The target is polymer-forming cytoskeletal protein, and the sequence shown may be only one domain of it.
Target sequence: MNITMKSSKGVVTIDGKSFSGKNVVISGDKVVIDGVTQEGSLVGDVTVTVTGDVETLSTQSGNVNADKVGSVKTASGDVTCGDVSTSVSTMSGDVRCKSIFGSVKTMSGDIIQR
Starting antibody, heavy-chain and light-chain variable domains: VH: EVQLVESGGGLVQPGKSLKLSCEASGFTFSNSKMHWVRQAPGRGLESVAYINEDGSSTKYADAVKGRFTVSRDNAKNLLFLQMNILKSEDTAMYYCARLKLIRAYWGQGTMVTVSS VL: DIQMTQSPSSLPASLGDRVTINCQASQDIDYDVNWYQQKPGKAPKLLIYYADRLADGVPSRFSGSGSGRDSSFTISSLESEDIGSYYCQQRLTKLWTFGPGTKLEIK

Predicted starting complex, target first:
Amino acid sequence: MNITMKSSKGVVTIDGKSFSGKNVVISGDKVVIDGVTQEGSLVGDVTVTVTGDVETLSTQSGNVNADKVGSVKTASGDVTCGDVSTSVSTMSGDVRCKSIFGSVKTMSGDIIQR
Amino acid sequence: EVQLVESGGGLVQPGKSLKLSCEASGFTFSNSKMHWVRQAPGRGLESVAYINEDGSSTKYADAVKGRFTVSRDNAKNLLFLQMNILKSEDTAMYYCARLKLIRAYWGQGTMVTVSS
Amino acid sequence: DIQMTQSPSSLPASLGDRVTINCQASQDIDYDVNWYQQKPGKAPKLLIYYADRLADGVPSRFSGSGSGRDSSFTISSLESEDIGSYYCQQRLTKLWTFGPGTKLEIK
């Protein structure tokens, strides 16, 4: 997995564990908060569930379920979320969400709004 | 144009092994999750296996867990299904599949018959 | 594991009939339901995705509805080319589950 996100309020919950910090990187099975590698390992099957407000969500690989997000960018990971306040950009990953209030750009990824 | 072509099916005896291949073209294979789905003659569709983009995550139907292994070679655009300890219940048409949100891609299938 | 049930298993109908097939999941799958048509000897063809969206090139007489655990598929006016088997599929999880199928036959 290679997932990067920016927390709006400096707190996010990832797979039921709360983390404090603004810049979150998930690399392999490790969580890095503001450049500091956190203890433990994610026991996922390359899908992570995030709760809390997210300004930016970027995945190179690895699937993400999230709530409201500011923007979504994906290379190959699939994203499921609520409202997207600005933009969605995908290369090949698929995105399903509620409403996208900004721009949409895709090369081969599918995007569904409901 | 997306194409998926399965091969490697045939007639085998119970307890033997068979390896299926699926050759993919027309899309970036290494960015795609892939699936094996089978259909016994006159029966419905049954998922067999799932594999993610780099092969780091796999899932199997309970009926094949421990006997079947899904794998991929992203450099050659190949998906594989290694089928060990074959049973008569494994007799089916085997499809490889790629499912996007708004489109679905299936190969033509390859037939596997397990019979004495 | 998410189980999918489907009714009816066999559906004889006349040309021009309105046909409805129902699908139920063992748990909430939101809108993650596809519907497929399969002709004998052919791979499945996607008709409906995301519960109620019509796939490209599929005639408007086909439709889907529902969410959560209950979904349905409708042909508004049956045509002779609609003979075949129909399957619902959940796609919420990595390993998909299909309904057992409905064989649609024209009387």
Every structure and every outcome here is what a prediction model expects, not something measured, and real binding may differ.

What happens if we take the starting design, our first best design so far, and make two edits, heavy-chain S57R and light-chain D32N? S57, in CDR-H2, only grazes the target's D45 and V46. D32, in CDR-L1, forms a salt bridge with the target's R96. This mutant is predicted to bind far more weakly, so the starting design stays. R57 does gain a salt bridge with D45, and N32 keeps a hydrogen bond to R96. But N32 has no charge, and the lost charge pairing probably costs more than the new one returns.

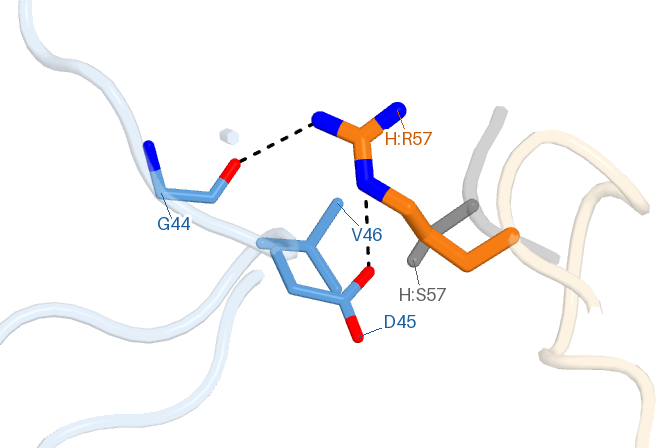
Heavy-chain S57R beside the target's G44, D45 and V46, with the old side chain gray, the new one orange and the target blue. Each close-up shows one of several predicted models, with close polar atoms joined by dashes; a bond that most other predictions lack is treated as absent in the text.

Suppose the light-chain edits are Y31F and D32Y, side by side in CDR-L1. Y31 rests against the target's R114, while D32 holds its salt bridge to R96. How does the pair fare? Predicted affinity decreases sharply, and neither edit is kept. The model settles on no reliable placement for the mutant, so there are no new contacts to read. Tyrosine cannot supply the negative charge that faces R96, which is a likely part of the problem.

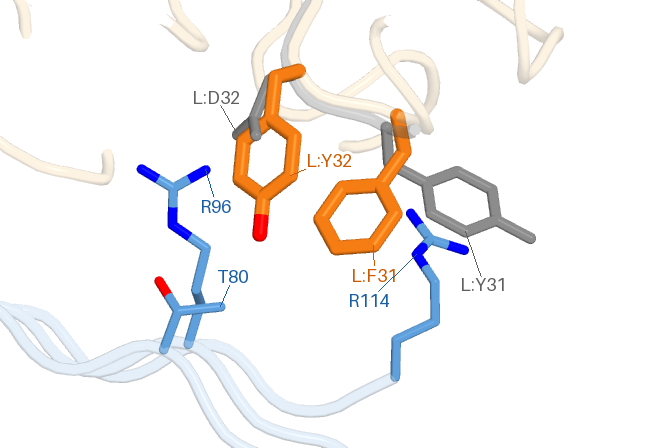
Light-chain Y31F and D32Y, laid onto the earlier design's pose, near the target's T80, R96 and R114.

Now turn to the heavy chain: E53D in CDR-H2 and L101D in CDR-H3. E53 makes only slight contact with S76. L101 lies against D94, R96, D110 and I112, and its backbone hydrogen-bonds to D94 and D110. Can aspartate stand in at both places? The mutant ranks far worse, and the best design so far is unchanged. Again no dependable pose emerges. L101D puts a negative charge beside two target aspartates and gives up a greasy side chain, a plausible reason for the drop.

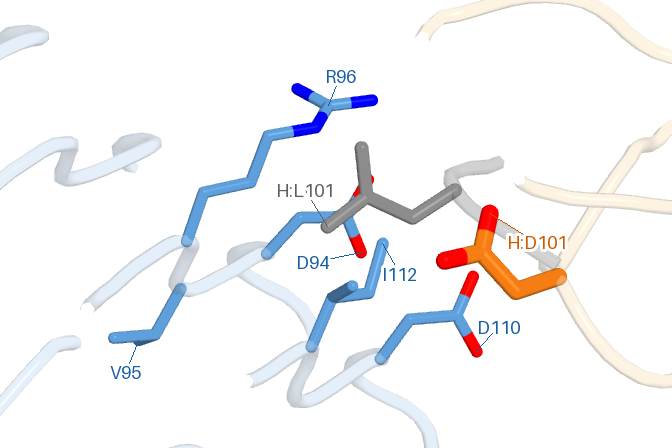
Heavy-chain L101D with the target's D94, V95, R96, D110 and I112.

What about light-chain Y50H in CDR-L2 with light-chain K94E in CDR-L3? Y50 lies against R96, I112 and R114, and its backbone hydrogen-bonds to R114. K94 forms a salt bridge with D45 and also hydrogen-bonds to that residue's backbone. Predicted affinity is about the same, and the mutant does not replace the best design so far. H50 still covers R96 and I112 and adds a hydrogen bond to R114, perhaps because it too is a polar aromatic. E94 now sits near D45 with the same charge, and the contacts do not explain why that costs so little.

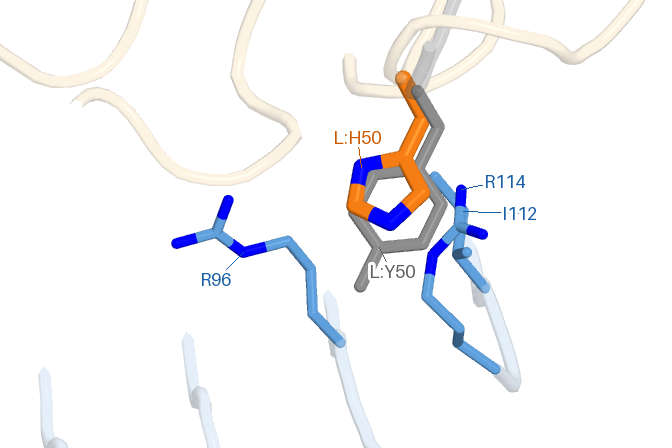
Light-chain Y50H among the target's R96, I112 and R114.

Does a smaller change at heavy-chain 57 behave differently? Here the edits are heavy-chain S57T and light-chain D32G. S57 still only skims D45 and V46, and D32 still pairs with R96. This mutant is predicted to bind much worse and is set aside. No trustworthy placement is found. Glycine has no side chain to offer R96, so the missing charge is the likelier culprit, although the two edits are never separated.

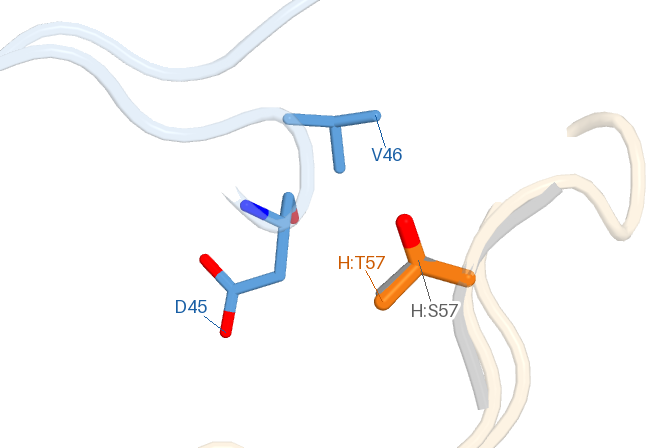
Heavy-chain S57T, laid onto the earlier design's pose, near the target's D45 and V46.

If L101 works by covering surface, would something larger cover more? Consider heavy-chain L101W with light-chain D32T. L101 touches D94, R96, D110 and I112, and D32 bridges to R96. The pair is predicted to weaken binding greatly, and the best design so far stands. The model cannot place this mutant with any certainty. Tryptophan may be too bulky for leucine's spot, and threonine lacks the charge that R96 meets.

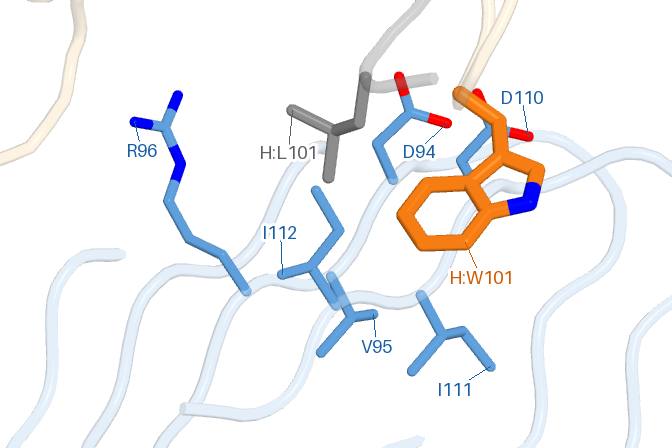
Heavy-chain L101W, laid onto the earlier design's pose, with the target's D94, V95, R96, D110, I111 and I112.

What can edits at the margin do? Take heavy-chain S56M in CDR-H2, where S56 has no lasting target contact, and heavy-chain R103W in CDR-H3, where R103 just brushes D110. There is no real change in predicted affinity, and neither edit is carried forward. M56 still finds no steady partner, and W103 touches D110 as lightly as before. Around them, K100 trades its salt bridge with D94 for one with D110, while E53 picks up a hydrogen bond to S92. These gains and losses may roughly cancel.

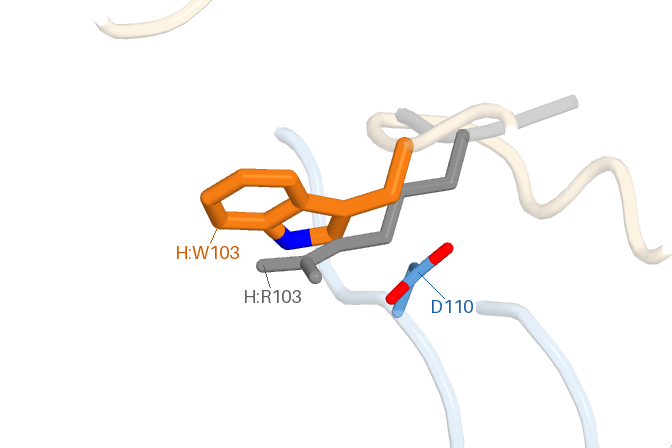
Heavy-chain R103W next to the target's D110.

And K100 itself? The edits are heavy-chain K100G in CDR-H3 and light-chain R91I in CDR-L3. In the best design so far, K100 forms a salt bridge with D94, hydrogen-bonds to the backbone of S92 and lies along D110. R91 sits near R96, positive beside positive. The mutant ranks far worse and is dropped, with no pose the model can stand behind. Removing a positive side chain from between two aspartates is a reasonable explanation, though R91I changes at the same time.

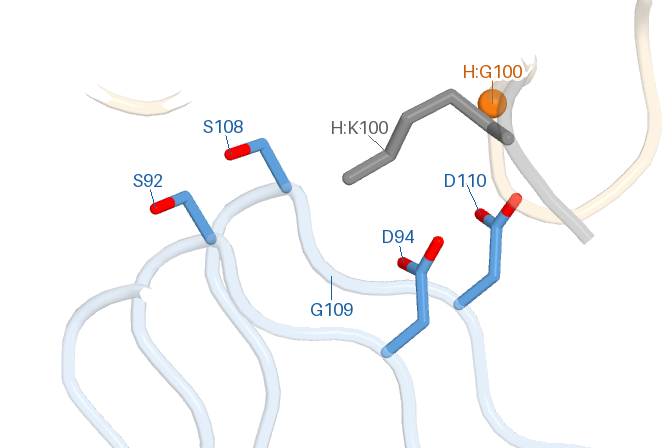
Heavy-chain K100G, laid onto the earlier design's pose, with the target's S92, D94, S108, G109 and D110.

Could a polar, uncharged residue replace L101? Try heavy-chain L101N with light-chain D32Y. The old leucine covers D94, R96, D110 and I112, and the old aspartate pairs with R96. Predicted affinity decreases by a wide margin, leaving the best design so far in place. No reliable contacts can be listed for the mutant. Asparagine is a poorer match for I112 than leucine, and tyrosine again brings no charge to R96.

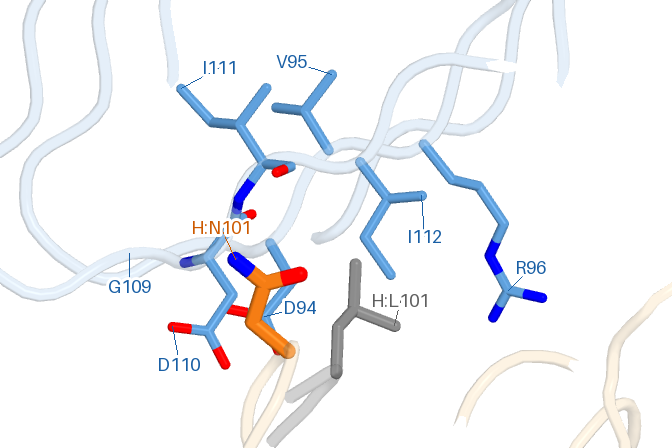
Heavy-chain L101N, laid onto the earlier design's pose, with the target's D94, V95, R96, G109, D110, I111 and I112.

What if the charge at heavy-chain 53 is simply removed? The edits are heavy-chain E53Q and light-chain L95P. E53 hardly meets S76, and L95, in CDR-L3, has no steady contact. This mutant is predicted to bind more tightly, and both edits are carried forward in a new best design so far. Q53 lies on M91 and hydrogen-bonds to S92, while P95 still touches nothing steadily. The binder also shifts: heavy-chain K33 now pairs with D94, and K100 with D110. A neutral glutamine may suit this aspartate-rich surface better than glutamate, but L95P could contribute too.

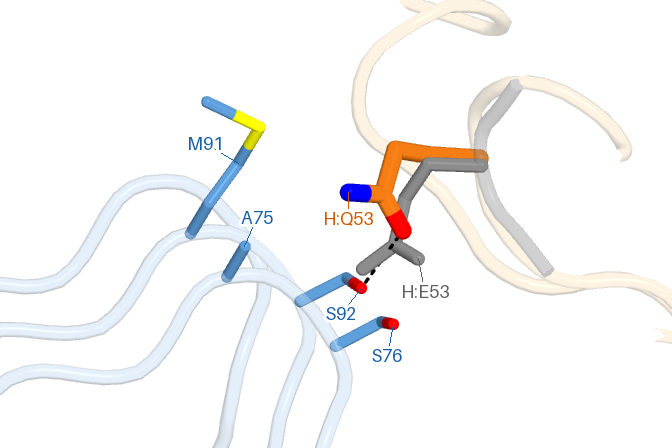
Heavy-chain E53Q with the target's A75, S76, M91 and S92, the old binder laid onto the new pose.

With that design as the base, how much does N52 matter? Heavy-chain N52A is joined by light-chain D32P. N52, in CDR-H2, hydrogen-bonds to S76 and rests on it. D32 bridges to R96 and now lies against it as well. Binding is predicted to be far weaker, and the best design so far does not move. The model offers no firm placement. Alanine cannot make the side-chain hydrogen bond to S76, and proline cannot pair with R96, so either loss could matter.

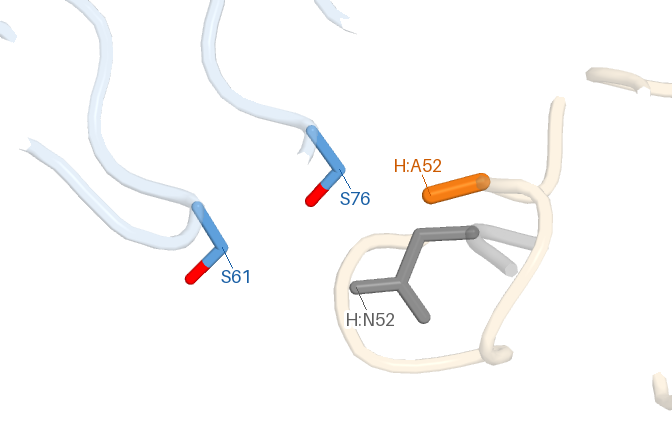
Heavy-chain N52A near the target's S61 and S76.

Is keeping a charge enough? In CDR-L2, light-chain D52E preserves the negative charge that pairs with R114, while light-chain R53Y replaces an arginine that lies on I112 and hydrogen-bonds to the backbone of Q113. The mutant is predicted to bind much more weakly, so neither edit stays. Its contacts cannot be read with confidence. Glutamate is longer than aspartate and may not fit the same pairing, but the arginine's loss is an equally fair suspect.

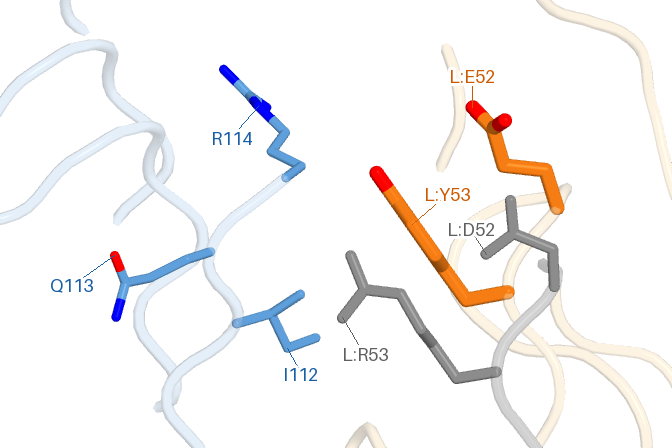
Light-chain D52E and R53Y with the target's I112, Q113 and R114.

What remains if two light-chain side chains are stripped away, D32G and R53G? D32 pairs with R96, and R53 holds the backbone of Q113 and covers part of I112. The mutant ranks far worse, and the best design so far is retained. Neither glycine keeps a steady contact. The binder shifts, and heavy-chain K33 moves from D94 to D78. That new salt bridge apparently does not make up for the side chains that are gone.

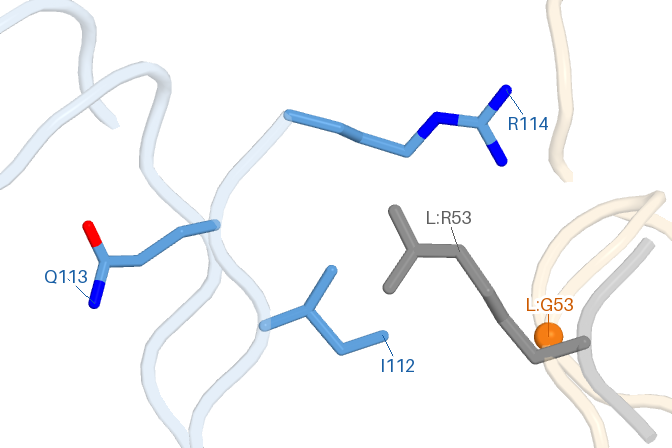
Light-chain R53G with the target's I112, Q113 and R114.

Next, two aromatic rings in the heavy chain: N31W in CDR-H1 and K100H in CDR-H3. N31 gives a backbone hydrogen bond to S108. K100 forms a salt bridge with D110 and hydrogen-bonds to the backbone of S108. Which way does this go? Predicted affinity falls steeply, and the edits are discarded. W31 does settle on M107, but H100 only skims S108 and D110, and N52 lets go of S76. Histidine is a weaker positive partner than lysine, which may explain part of the loss.

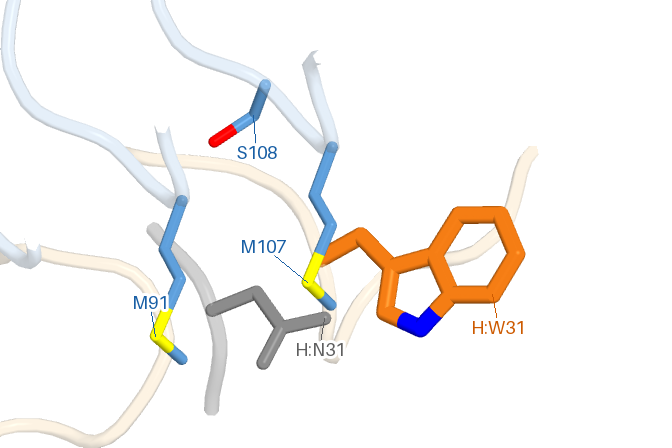
Heavy-chain N31W with the target's M91, M107 and S108.

Is there room for a little more polarity at the edges? The edits are heavy-chain S57N and light-chain L92Y. S57 now hydrogen-bonds to D45, and L92, in CDR-L3, lightly meets R96. The mutant is predicted to bind worse, so the best design so far holds. N57 rests on S61 instead of bonding to D45, and Y92 hydrogen-bonds to N65. With one bond lost and another gained, the contacts alone do not explain the drop.

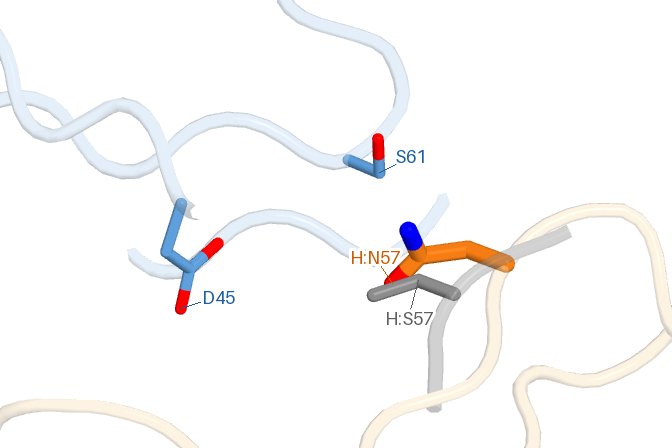
Heavy-chain S57N with the target's D45 and S61.

Do the two light-chain tyrosines at 49 and 50 need their rings? Y49K and Y50N test both. Y49, a framework residue, lies on I112. Y50 covers R96, I112 and R114, with a backbone hydrogen bond to R114. The pair is predicted to weaken binding, and it goes no further. K49 finds no steady contact, N50 reaches only I112, and the binder shifts. Losing two aromatic surfaces beside I112 is a sensible explanation.

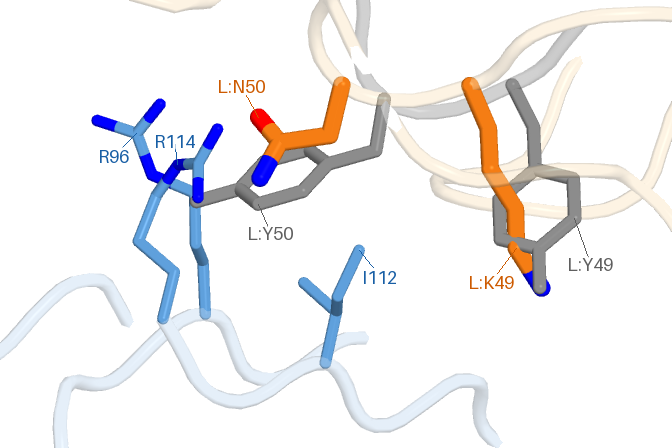
Light-chain Y49K and Y50N with the target's R96, I112 and R114.

And if a positive charge is added on one chain and removed on the other? The edits are heavy-chain I102K in CDR-H3 and light-chain R91T in CDR-L3. I102 touches D110 only lightly, and R91 forms a salt bridge with D94. The mutant ranks better, and both edits are kept. K102 lies on D110 and I112, its backbone hydrogen-bonds to D110, and its side chain hydrogen-bonds to the backbone of I111. T91 gives a backbone hydrogen bond to R96, and K33 now pairs with D78. A lysine suits the neighborhood of D110, though the share owed to R91T is unknown.

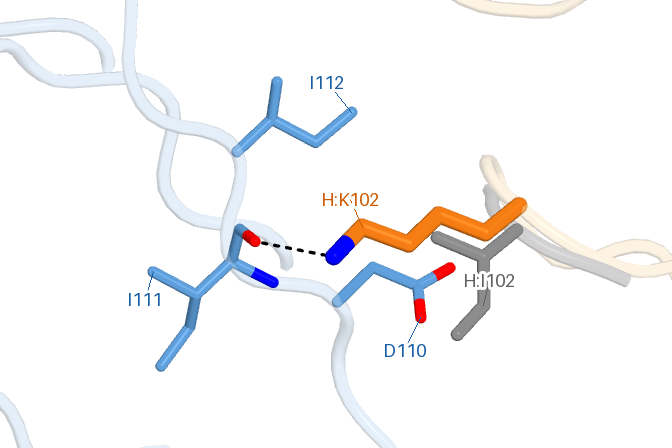
Heavy-chain I102K with the target's D110, I111 and I112.

The overall best is therefore the design carrying heavy-chain E53Q and I102K with light-chain L95P and R91T, and it is predicted to bind far better than the starting design.
Final design, heavy-chain and light-chain variable domains: VH: EVQLVESGGGLVQPGKSLKLSCEASGFTFSNSKMHWVRQAPGRGLESVAYINQDGSSTKYADAVKGRFTVSRDNAKNLLFLQMNILKSEDTAMYYCARLKLKRAYWGQGTMVTVSS VL: DIQMTQSPSSLPASLGDRVTINCQASQDIDYDVNWYQQKPGKAPKLLIYYADRLADGVPSRFSGSGSGRDSSFTISSLESEDIGSYYCQQTLTKPWTFGPGTKLEIK

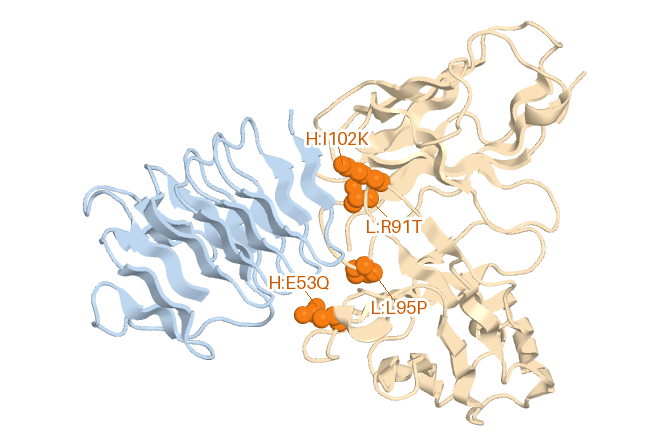
The whole final complex, target pale blue and binder pale orange, with the side chains that differ from the start as orange spheres.

So what does this target want from a binder? On the heavy-chain side, the predictions favor positive side chains facing its aspartates: K33 near D78, K59 near D45, and K100 and K102 near D110. K33 and K59 are never edited, so their value is inferred from contacts alone. Between these charges, position 101 favors leucine; aspartate, tryptophan and asparagine all fare far worse there, each alongside another edit. At 53, neutral glutamine appears in the better design, and N52 is best left holding S76.

On the light-chain side the charges reverse. The predictions favor aspartate at 32 to meet R96, since every replacement tried ranks far worse, even asparagine, which keeps a hydrogen bond. None is tested alone, but the pattern is consistent. Aspartate at 52, facing R114, and arginine at 53, reaching the backbone of Q113, also look worth keeping. Aromatic residues at 49 and 50 suit I112, and histidine at 50 appears tolerable.

What is best avoided, then? Uncharged residues at light-chain 32, anything but leucine among those tried at heavy-chain 101, and the loss of lysine at heavy-chain 100. Nor does a new contact guarantee a gain: R57 wins a salt bridge and W31 finds a methionine, yet both sit in mutants predicted to bind far more weakly.